Client: How does a binder grip a surface crowded with carboxylates? My target is a dsDNA-mimic protein from Marinobacteraceae, and my binder is a nanobody.

Target sequence: MQVRFTAKPEHQEAWKTILNGLCEDFESGMAFQDRMLEHFGEEVDACLEELLESWGTEVFYVETWEQEGNRFLFEIPATSDWEDLVEDLKKLFLLCPVSDLVIEFIPDGDE

Starting nanobody: QVQLVESGGGLVQPGRSLRLSCAASGYILSNYYTAWYRQAPGKQRELVASIGRYGRIKYADSVKGRFTISRDNGKNTVYLQMNSLKPEDTAVYYCNVGFGLYWGQGTQVTVSS

The predicted pose of the binder on its target:
Amino acid sequence: MQVRFTAKPEHQEAWKTILNGLCEDFESGMAFQDRMLEHFGEEVDACLEELLESWGTEVFYVETWEQEGNRFLFEIPATSDWEDLVEDLKKLFLLCPVSDLVIEFIPDGDE
Amino acid sequence: QVQLVESGGGLVQPGRSLRLSCAASGYILSNYYTAWYRQAPGKQRELVASIGRYGRIKYADSVKGRFTISRDNGKNTVYLQMNSLKPEDTAVYYCNVGFGLYWGQGTQVTVSS
């Protein structure tokens, strides 16, 4: 799945740190929770904890990510239940908040 | 360095109770998502109960109403009270922190007549 959004300017470095941790370090949900709490507060962190409990940490394994200005794009694994996952992810990102949020299923290119 | 130590397991008769403890050192356990898992021989490890950073509690359907998870912030310990034990509850019980990051060594619970 591909996630795209516009971050507030003051959140650019936070998102770089978060996405690097999810991509290169692939740390536990604890490290991800701690970063999200630090930068976005308790409401975001509580939402994230519920998401991680429901879906596991592997839904946040970031394979690649890109940034242009305030726009962020990253790819995460897809599941057969991706429509339900998309709804849970939207709840999380809207609390940060981000704008221009798009989450879409990208077929793995077997066309 | 995080260490998790489970205790309180043993051999008991059906219908009896046990209280498991998960004590942590090197980390503040009481404010993080903590879960009890169990694994019976030849089976996959399964979630039994969990308690979140903000106190949200969940149970597997097979233990709901019989098991109670709790947390003592002063002792940095999470508990599993297991009542009305059945032979099907026989397993090694594991404490987990961080959605799979830190595991204890496990404590054996055997329910047999």

Consultant: The site is mostly helical and rich in glutamate and aspartate, which give up their water reluctantly, with a few nonpolar side chains among them. Numbering runs sequentially along each chain, not by an antibody scheme. However plausible, the structures and binding effects here are computed, not measured.

Client: Would the nanobody's Phe99Asn variant outcompete the starting design, our first baseline?

Consultant: No, it is predicted to lose. Phe99 in CDR3 rests against the target's Leu52, Glu53 and Thr57, whereas with Asn the complex has no reliable placement. A small amide probably cannot replace the ring's broad nonpolar surface.

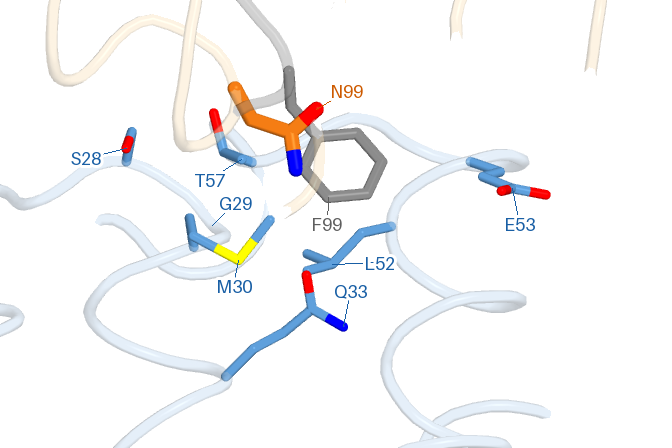
Phe99Asn near the target's Leu52, Glu53 and Thr57, with the old side chain gray, the new one orange and target residues blue. Each close-up shows one of several predicted models, with close polar atoms joined by dashes; the description keeps to bonds found in a majority of the models.

Client: Tell me whether Arg56Gln affects binding.

Consultant: It seems to: predicted binding improves. Arg56 in CDR2 forms salt bridges with the target's Glu50 and Glu53, while Gln merely grazes Glu49. The contacts don't explain the gain, though exposed salt bridges can be worth little. Gln56 joins the baseline.

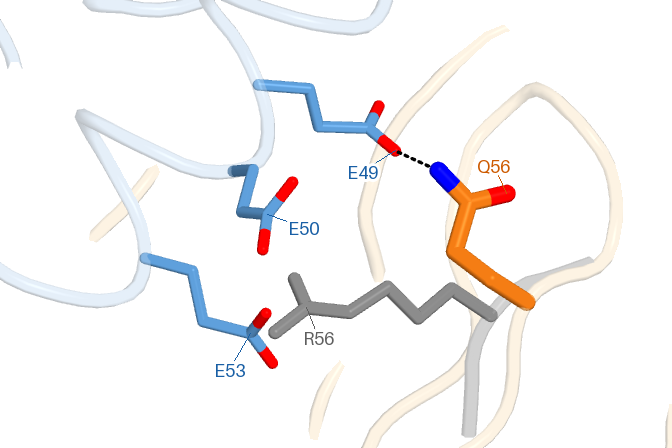
Arg56Gln beside the target's Glu49, Glu50 and Glu53.

Client: Does Ser50Arg leave affinity intact?

Consultant: No, predicted affinity drops sharply. Ser50 in CDR2 hydrogen-bonds to the target's Glu53; with Arg, the binding arrangement becomes uncertain. The charge is complementary, but the side chain may be too long for this spot.

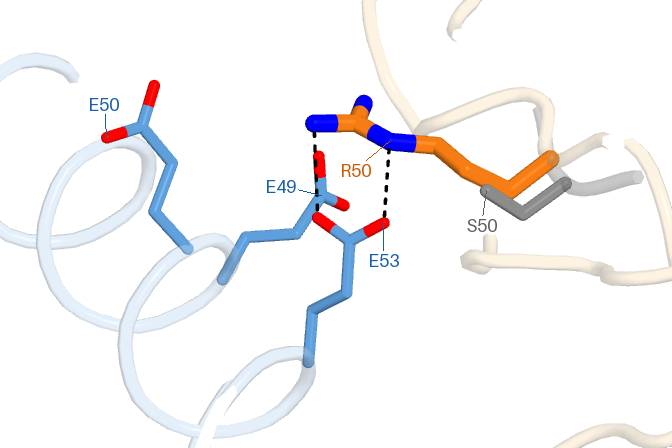
Ser50Arg with the target's Glu49, Glu50 and Glu53.

Client: Explain briefly how Tyr32Phe changes binding.

Consultant: It severely erodes predicted binding. Tyr32 in CDR1 touches the target's Met30 and Asp34, hydrogen-bonding to the latter, and the Phe variant has no dependable fit. Only a hydroxyl is removed, so a wholly nonpolar ring may be unwelcome here.

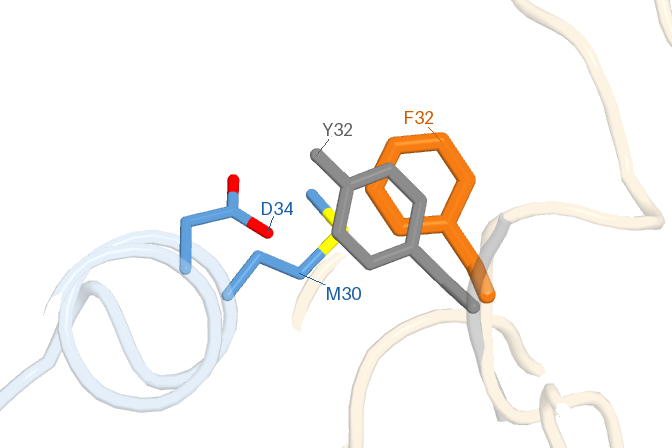
Tyr32Phe next to the target's Met30 and Asp34.

Client: Would Gly98Asp outcompete the baseline?

Consultant: Yes, it is expected to. Gly98 in CDR3 hardly reaches the target's Gly29 and Met30. Asp nestles against them, hydrogen-bonding to their backbone and to Ser28. A helix begins there, and its free backbone NH groups probably welcome a carboxylate, even on an acidic protein. Asp98 is carried forward.

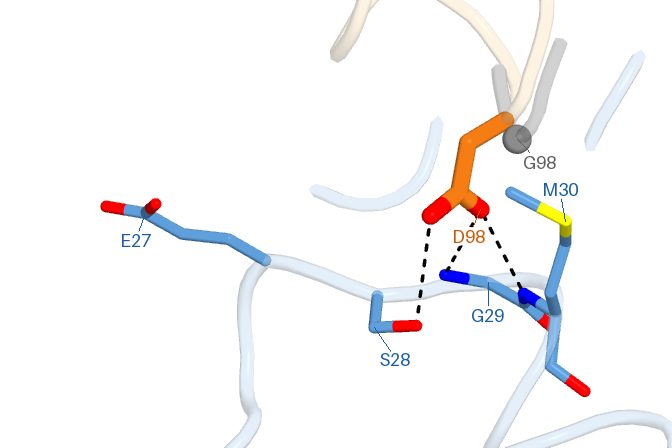
Gly98Asp at the target's Ser28, Gly29 and Met30.

Client: Does Arg53Asn affect how the nanobody binds?

Consultant: It seems to: modelled binding weakens greatly. Arg53 in CDR2 forms salt bridges with the target's Asp34 and Asp45, plus a backbone hydrogen bond to Glu49. Asn leaves the docking unresolved, presumably because it has neither the charge nor the reach to join those aspartates.

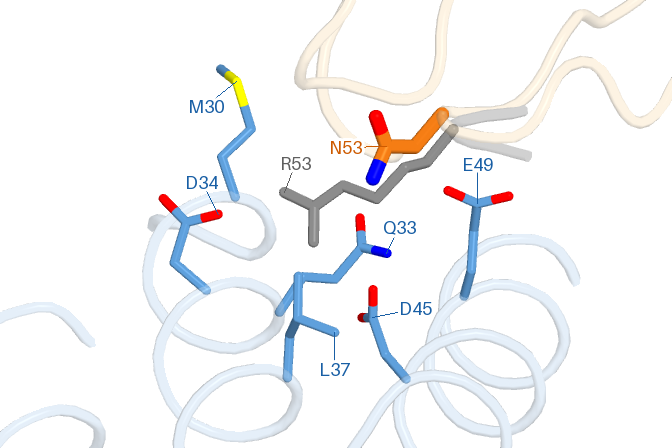
Arg53Asn, laid onto the earlier design's pose, near the target's Asp34, Asp45 and Glu49.

Client: Is affinity intact with Arg53Gly?

Consultant: No, computed affinity falls steeply, again without a trustworthy complex. Gly offers no side chain to the target's Asp34 and Asp45. Since both an amide and an empty space fare badly, the long cationic group itself seems to matter.

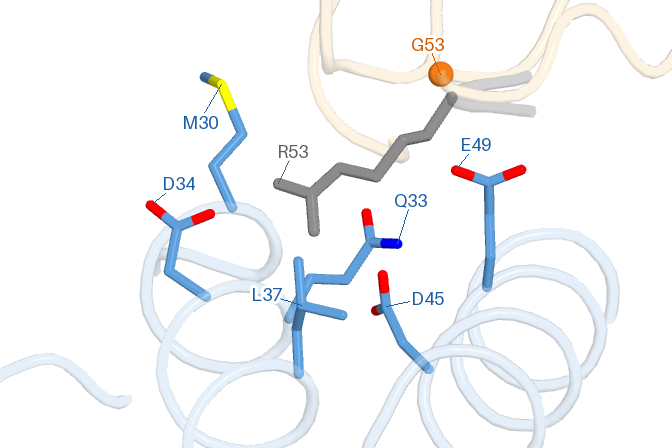
Arg53Gly, laid onto the earlier design's pose, with the target's Asp34, Asp45 and Glu49.

Client: How does Asp98Asn change binding?

Consultant: It cuts predicted binding heavily. Asn still touches the target's Met30 but loses the hydrogen bonds to Ser28 and the Gly29 and Met30 backbone. The nanobody's Leu101 gains contact with Met30, while its Phe99 leaves Gly29. Asn and Asp are nearly the same shape, which points to the charged carboxylate as the useful feature.

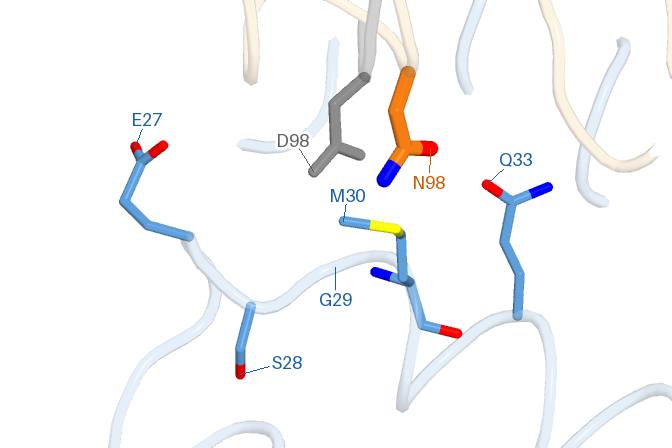
Asp98Asn beside the target's Ser28, Gly29 and Met30.

Client: Would Ser50His beat the baseline?

Consultant: Plausibly not; the predictions look evenly matched. His keeps the hydrogen bond to the target's Glu53 and leans against it. Meanwhile the nanobody's Tyr33 loses a hydrogen bond to that glutamate, and its Lys58 loses contact with it, so gains and losses may cancel. Ser50 stays.

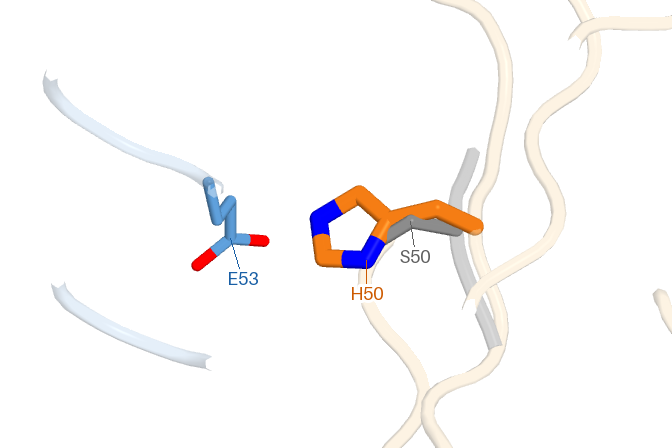
Ser50His next to the target's Glu53.

Client: Tell me whether Ser50Asp affects binding.

Consultant: It seems to: predicted binding weakens. Ser's hydrogen bond gives way to a negative charge close to the target's Glu53, and the nanobody's Tyr33 and Lys58 lose the same interactions as with His. Repulsion is the likely cost. This position appears to suit a neutral hydrogen-bond donor of modest length.

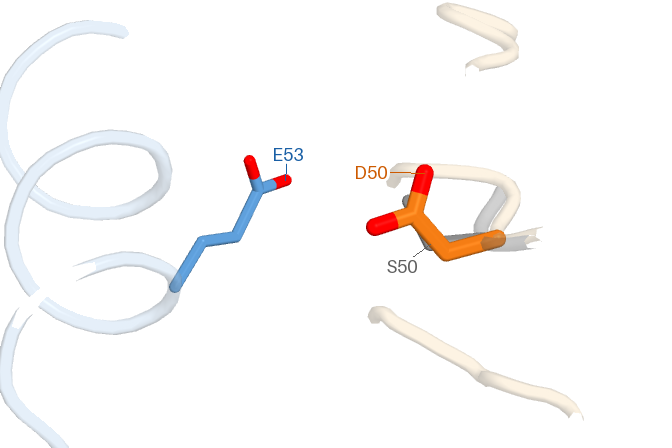
Ser50Asp facing the target's Glu53.

Client: Does Tyr33Trp leave affinity unchanged?

Consultant: No, predicted affinity actually increases. Like Tyr, Trp at this CDR1 position lies against the target's Glu49 and Glu53 and hydrogen-bonds to Glu53. The partners are the same, but the larger ring may cover the glutamates' methylene groups better while its NH serves as donor. Trp33 enters the baseline.

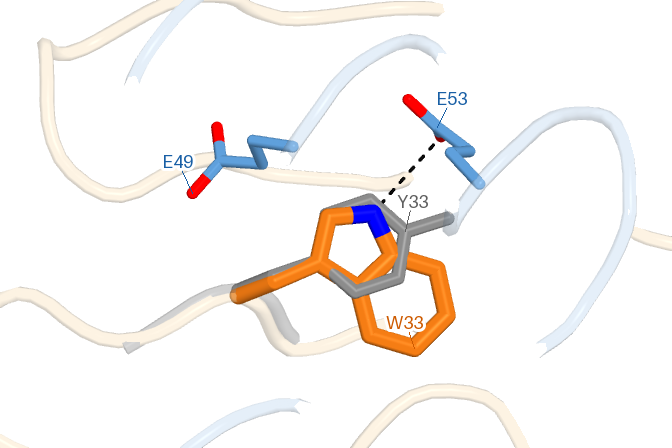
Tyr33Trp against the target's Glu49 and Glu53.

Client: What does Tyr54His do to binding?

Consultant: It leaves modelled binding about as is. Tyr54 in CDR2 contacts the target's Glu42, Asp45 and Ala46, hydrogen-bonding to Asp45; His keeps all but Glu42. Elsewhere, the nanobody's Arg53 gains contact and a backbone hydrogen bond with the target's Gln33, while Tyr27 lets go of Met30 and Tyr32 of Asp34. Either polar ring seems adequate, and Tyr54 remains.

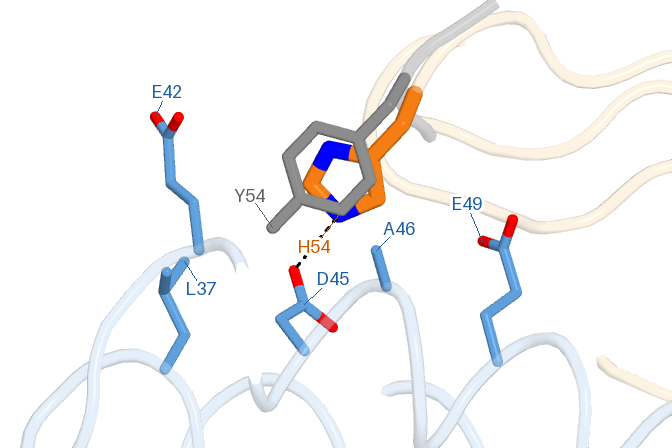
Tyr54His near the target's Glu42, Asp45 and Ala46.

Client: Would Asp98Val outcompete the baseline?

Consultant: No, it is predicted to lose by a wide margin. Val touches the target's Gly29 and Met30, but its side chain cannot make Asp's hydrogen bonds to their backbone or to Ser28. The nanobody's Phe99 also slips off Gly29. Filling this space is apparently no substitute for capping the helix.

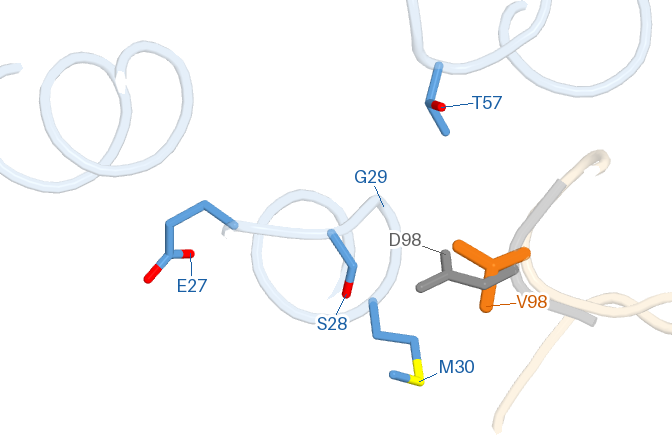
Asp98Val at the target's Ser28, Gly29 and Met30.

Client: Does Trp33Gln affect binding?

Consultant: It seems to: computed binding weakens. Gln keeps the hydrogen bond to the target's Glu53 and the contact with Glu49, but no longer lies along Glu53. The nanobody's Leu101 also parts from the target's Ser28. With Trp ahead of both Tyr and Gln, a broad ring seems to add something beyond the hydrogen bond.

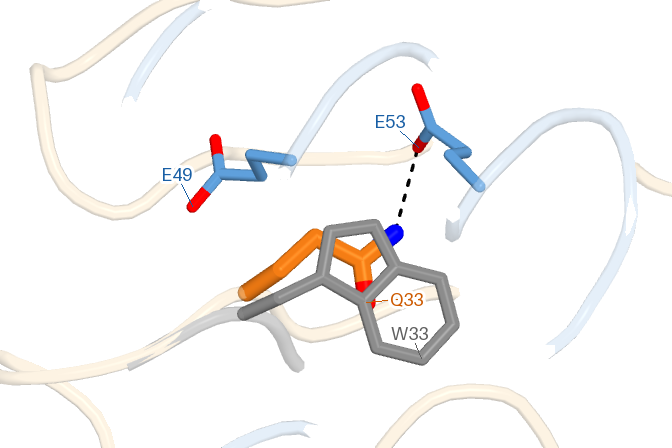
Trp33Gln beside the target's Glu49 and Glu53.

Client: Does affinity stay the same with Tyr32Asp?

Consultant: No, it is predicted to rise. Asp keeps contact with the target's Met30 but gives up Tyr's contact and hydrogen bond with Asp34, while the nanobody's Arg53 gains contact with the target's Gln33. So that hydrogen bond is dispensable, and its loss alone cannot explain the Phe result. Polarity may matter, but the contacts don't clearly account for the gain. Asp32 joins the baseline.

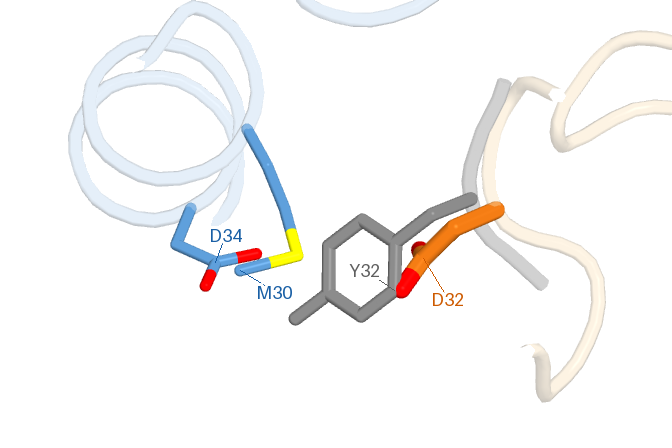
Tyr32Asp with the target's Met30 and Asp34.

Client: Explain how Arg53Asp changes binding.

Consultant: It erodes predicted binding drastically. Arg53 touches the target's Gln33, pairs with Asp34 and Asp45 and makes its backbone hydrogen bond to Glu49; with Asp, no convincing complex emerges. A short, negative side chain would forfeit the salt bridges and probably repel their partners.

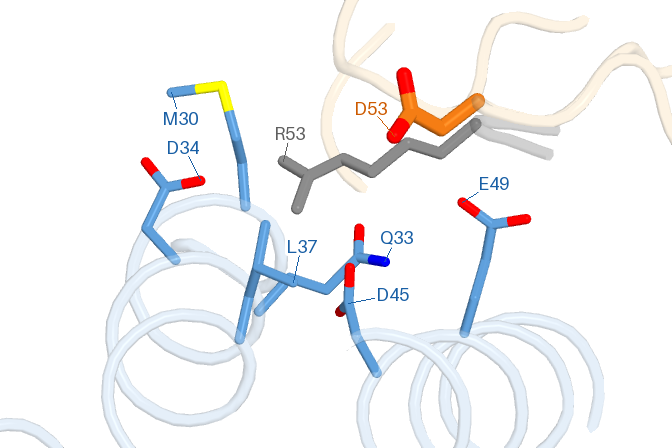
Arg53Asp, laid onto the earlier design's pose, near the target's Gln33, Asp34 and Asp45.

Client: Which design is best overall?

Consultant: The one carrying Tyr32Asp/Tyr33Trp/Arg56Gln/Gly98Asp. It is predicted to bind far better than the start, with a confidently modelled interface.

Final nanobody: QVQLVESGGGLVQPGRSLRLSCAASGYILSNDWTAWYRQAPGKQRELVASIGRYGQIKYADSVKGRFTISRDNGKNTVYLQMNSLKPEDTAVYYCNVDFGLYWGQGTQVTVSS

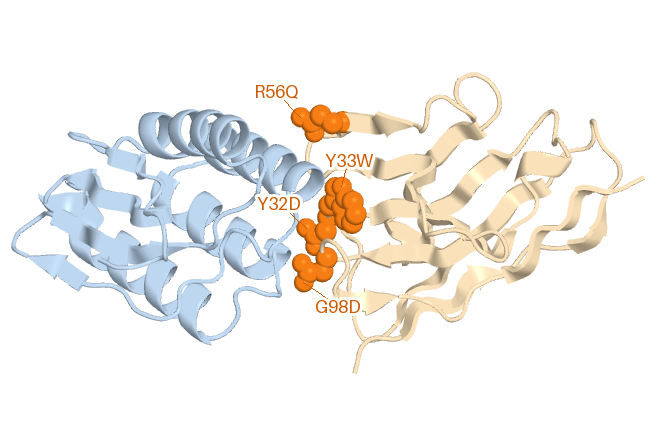
The whole final complex, with the target pale blue, the binder pale orange and the side chains that differ from the start as orange spheres.

Client: So what does this target want from a binder?

Consultant: The predictions favor precisely placed charges, supported by aromatic rings. The nanobody's Arg53 supplies a long cation between the target's Asp34 and Asp45, and its Asp98 supplies a carboxylate for Ser28 and the start of the helix at Gly29 and Met30. Trp33 offers a broad ring and a donor to the target's Glu49 and Glu53 patch, and Phe99 offers nonpolar surface near Leu52.

Around that core, they favor Ser or His at nanobody position 50, Tyr or His at 54, Asp at 32 and Gln over Arg at 56. In the final model, the nanobody's Lys58 pairs with the target's Glu50 and Glu53, though no trial tests it.

They disfavor shortening Arg53, removing the charge of Asp98, trading the rings at 33 or 99 for amides, and placing Phe at 32 or either Arg or Asp at 50. Above all, they argue against adding positive charge simply because the target is acidic: each charge needs to suit its immediate neighbors.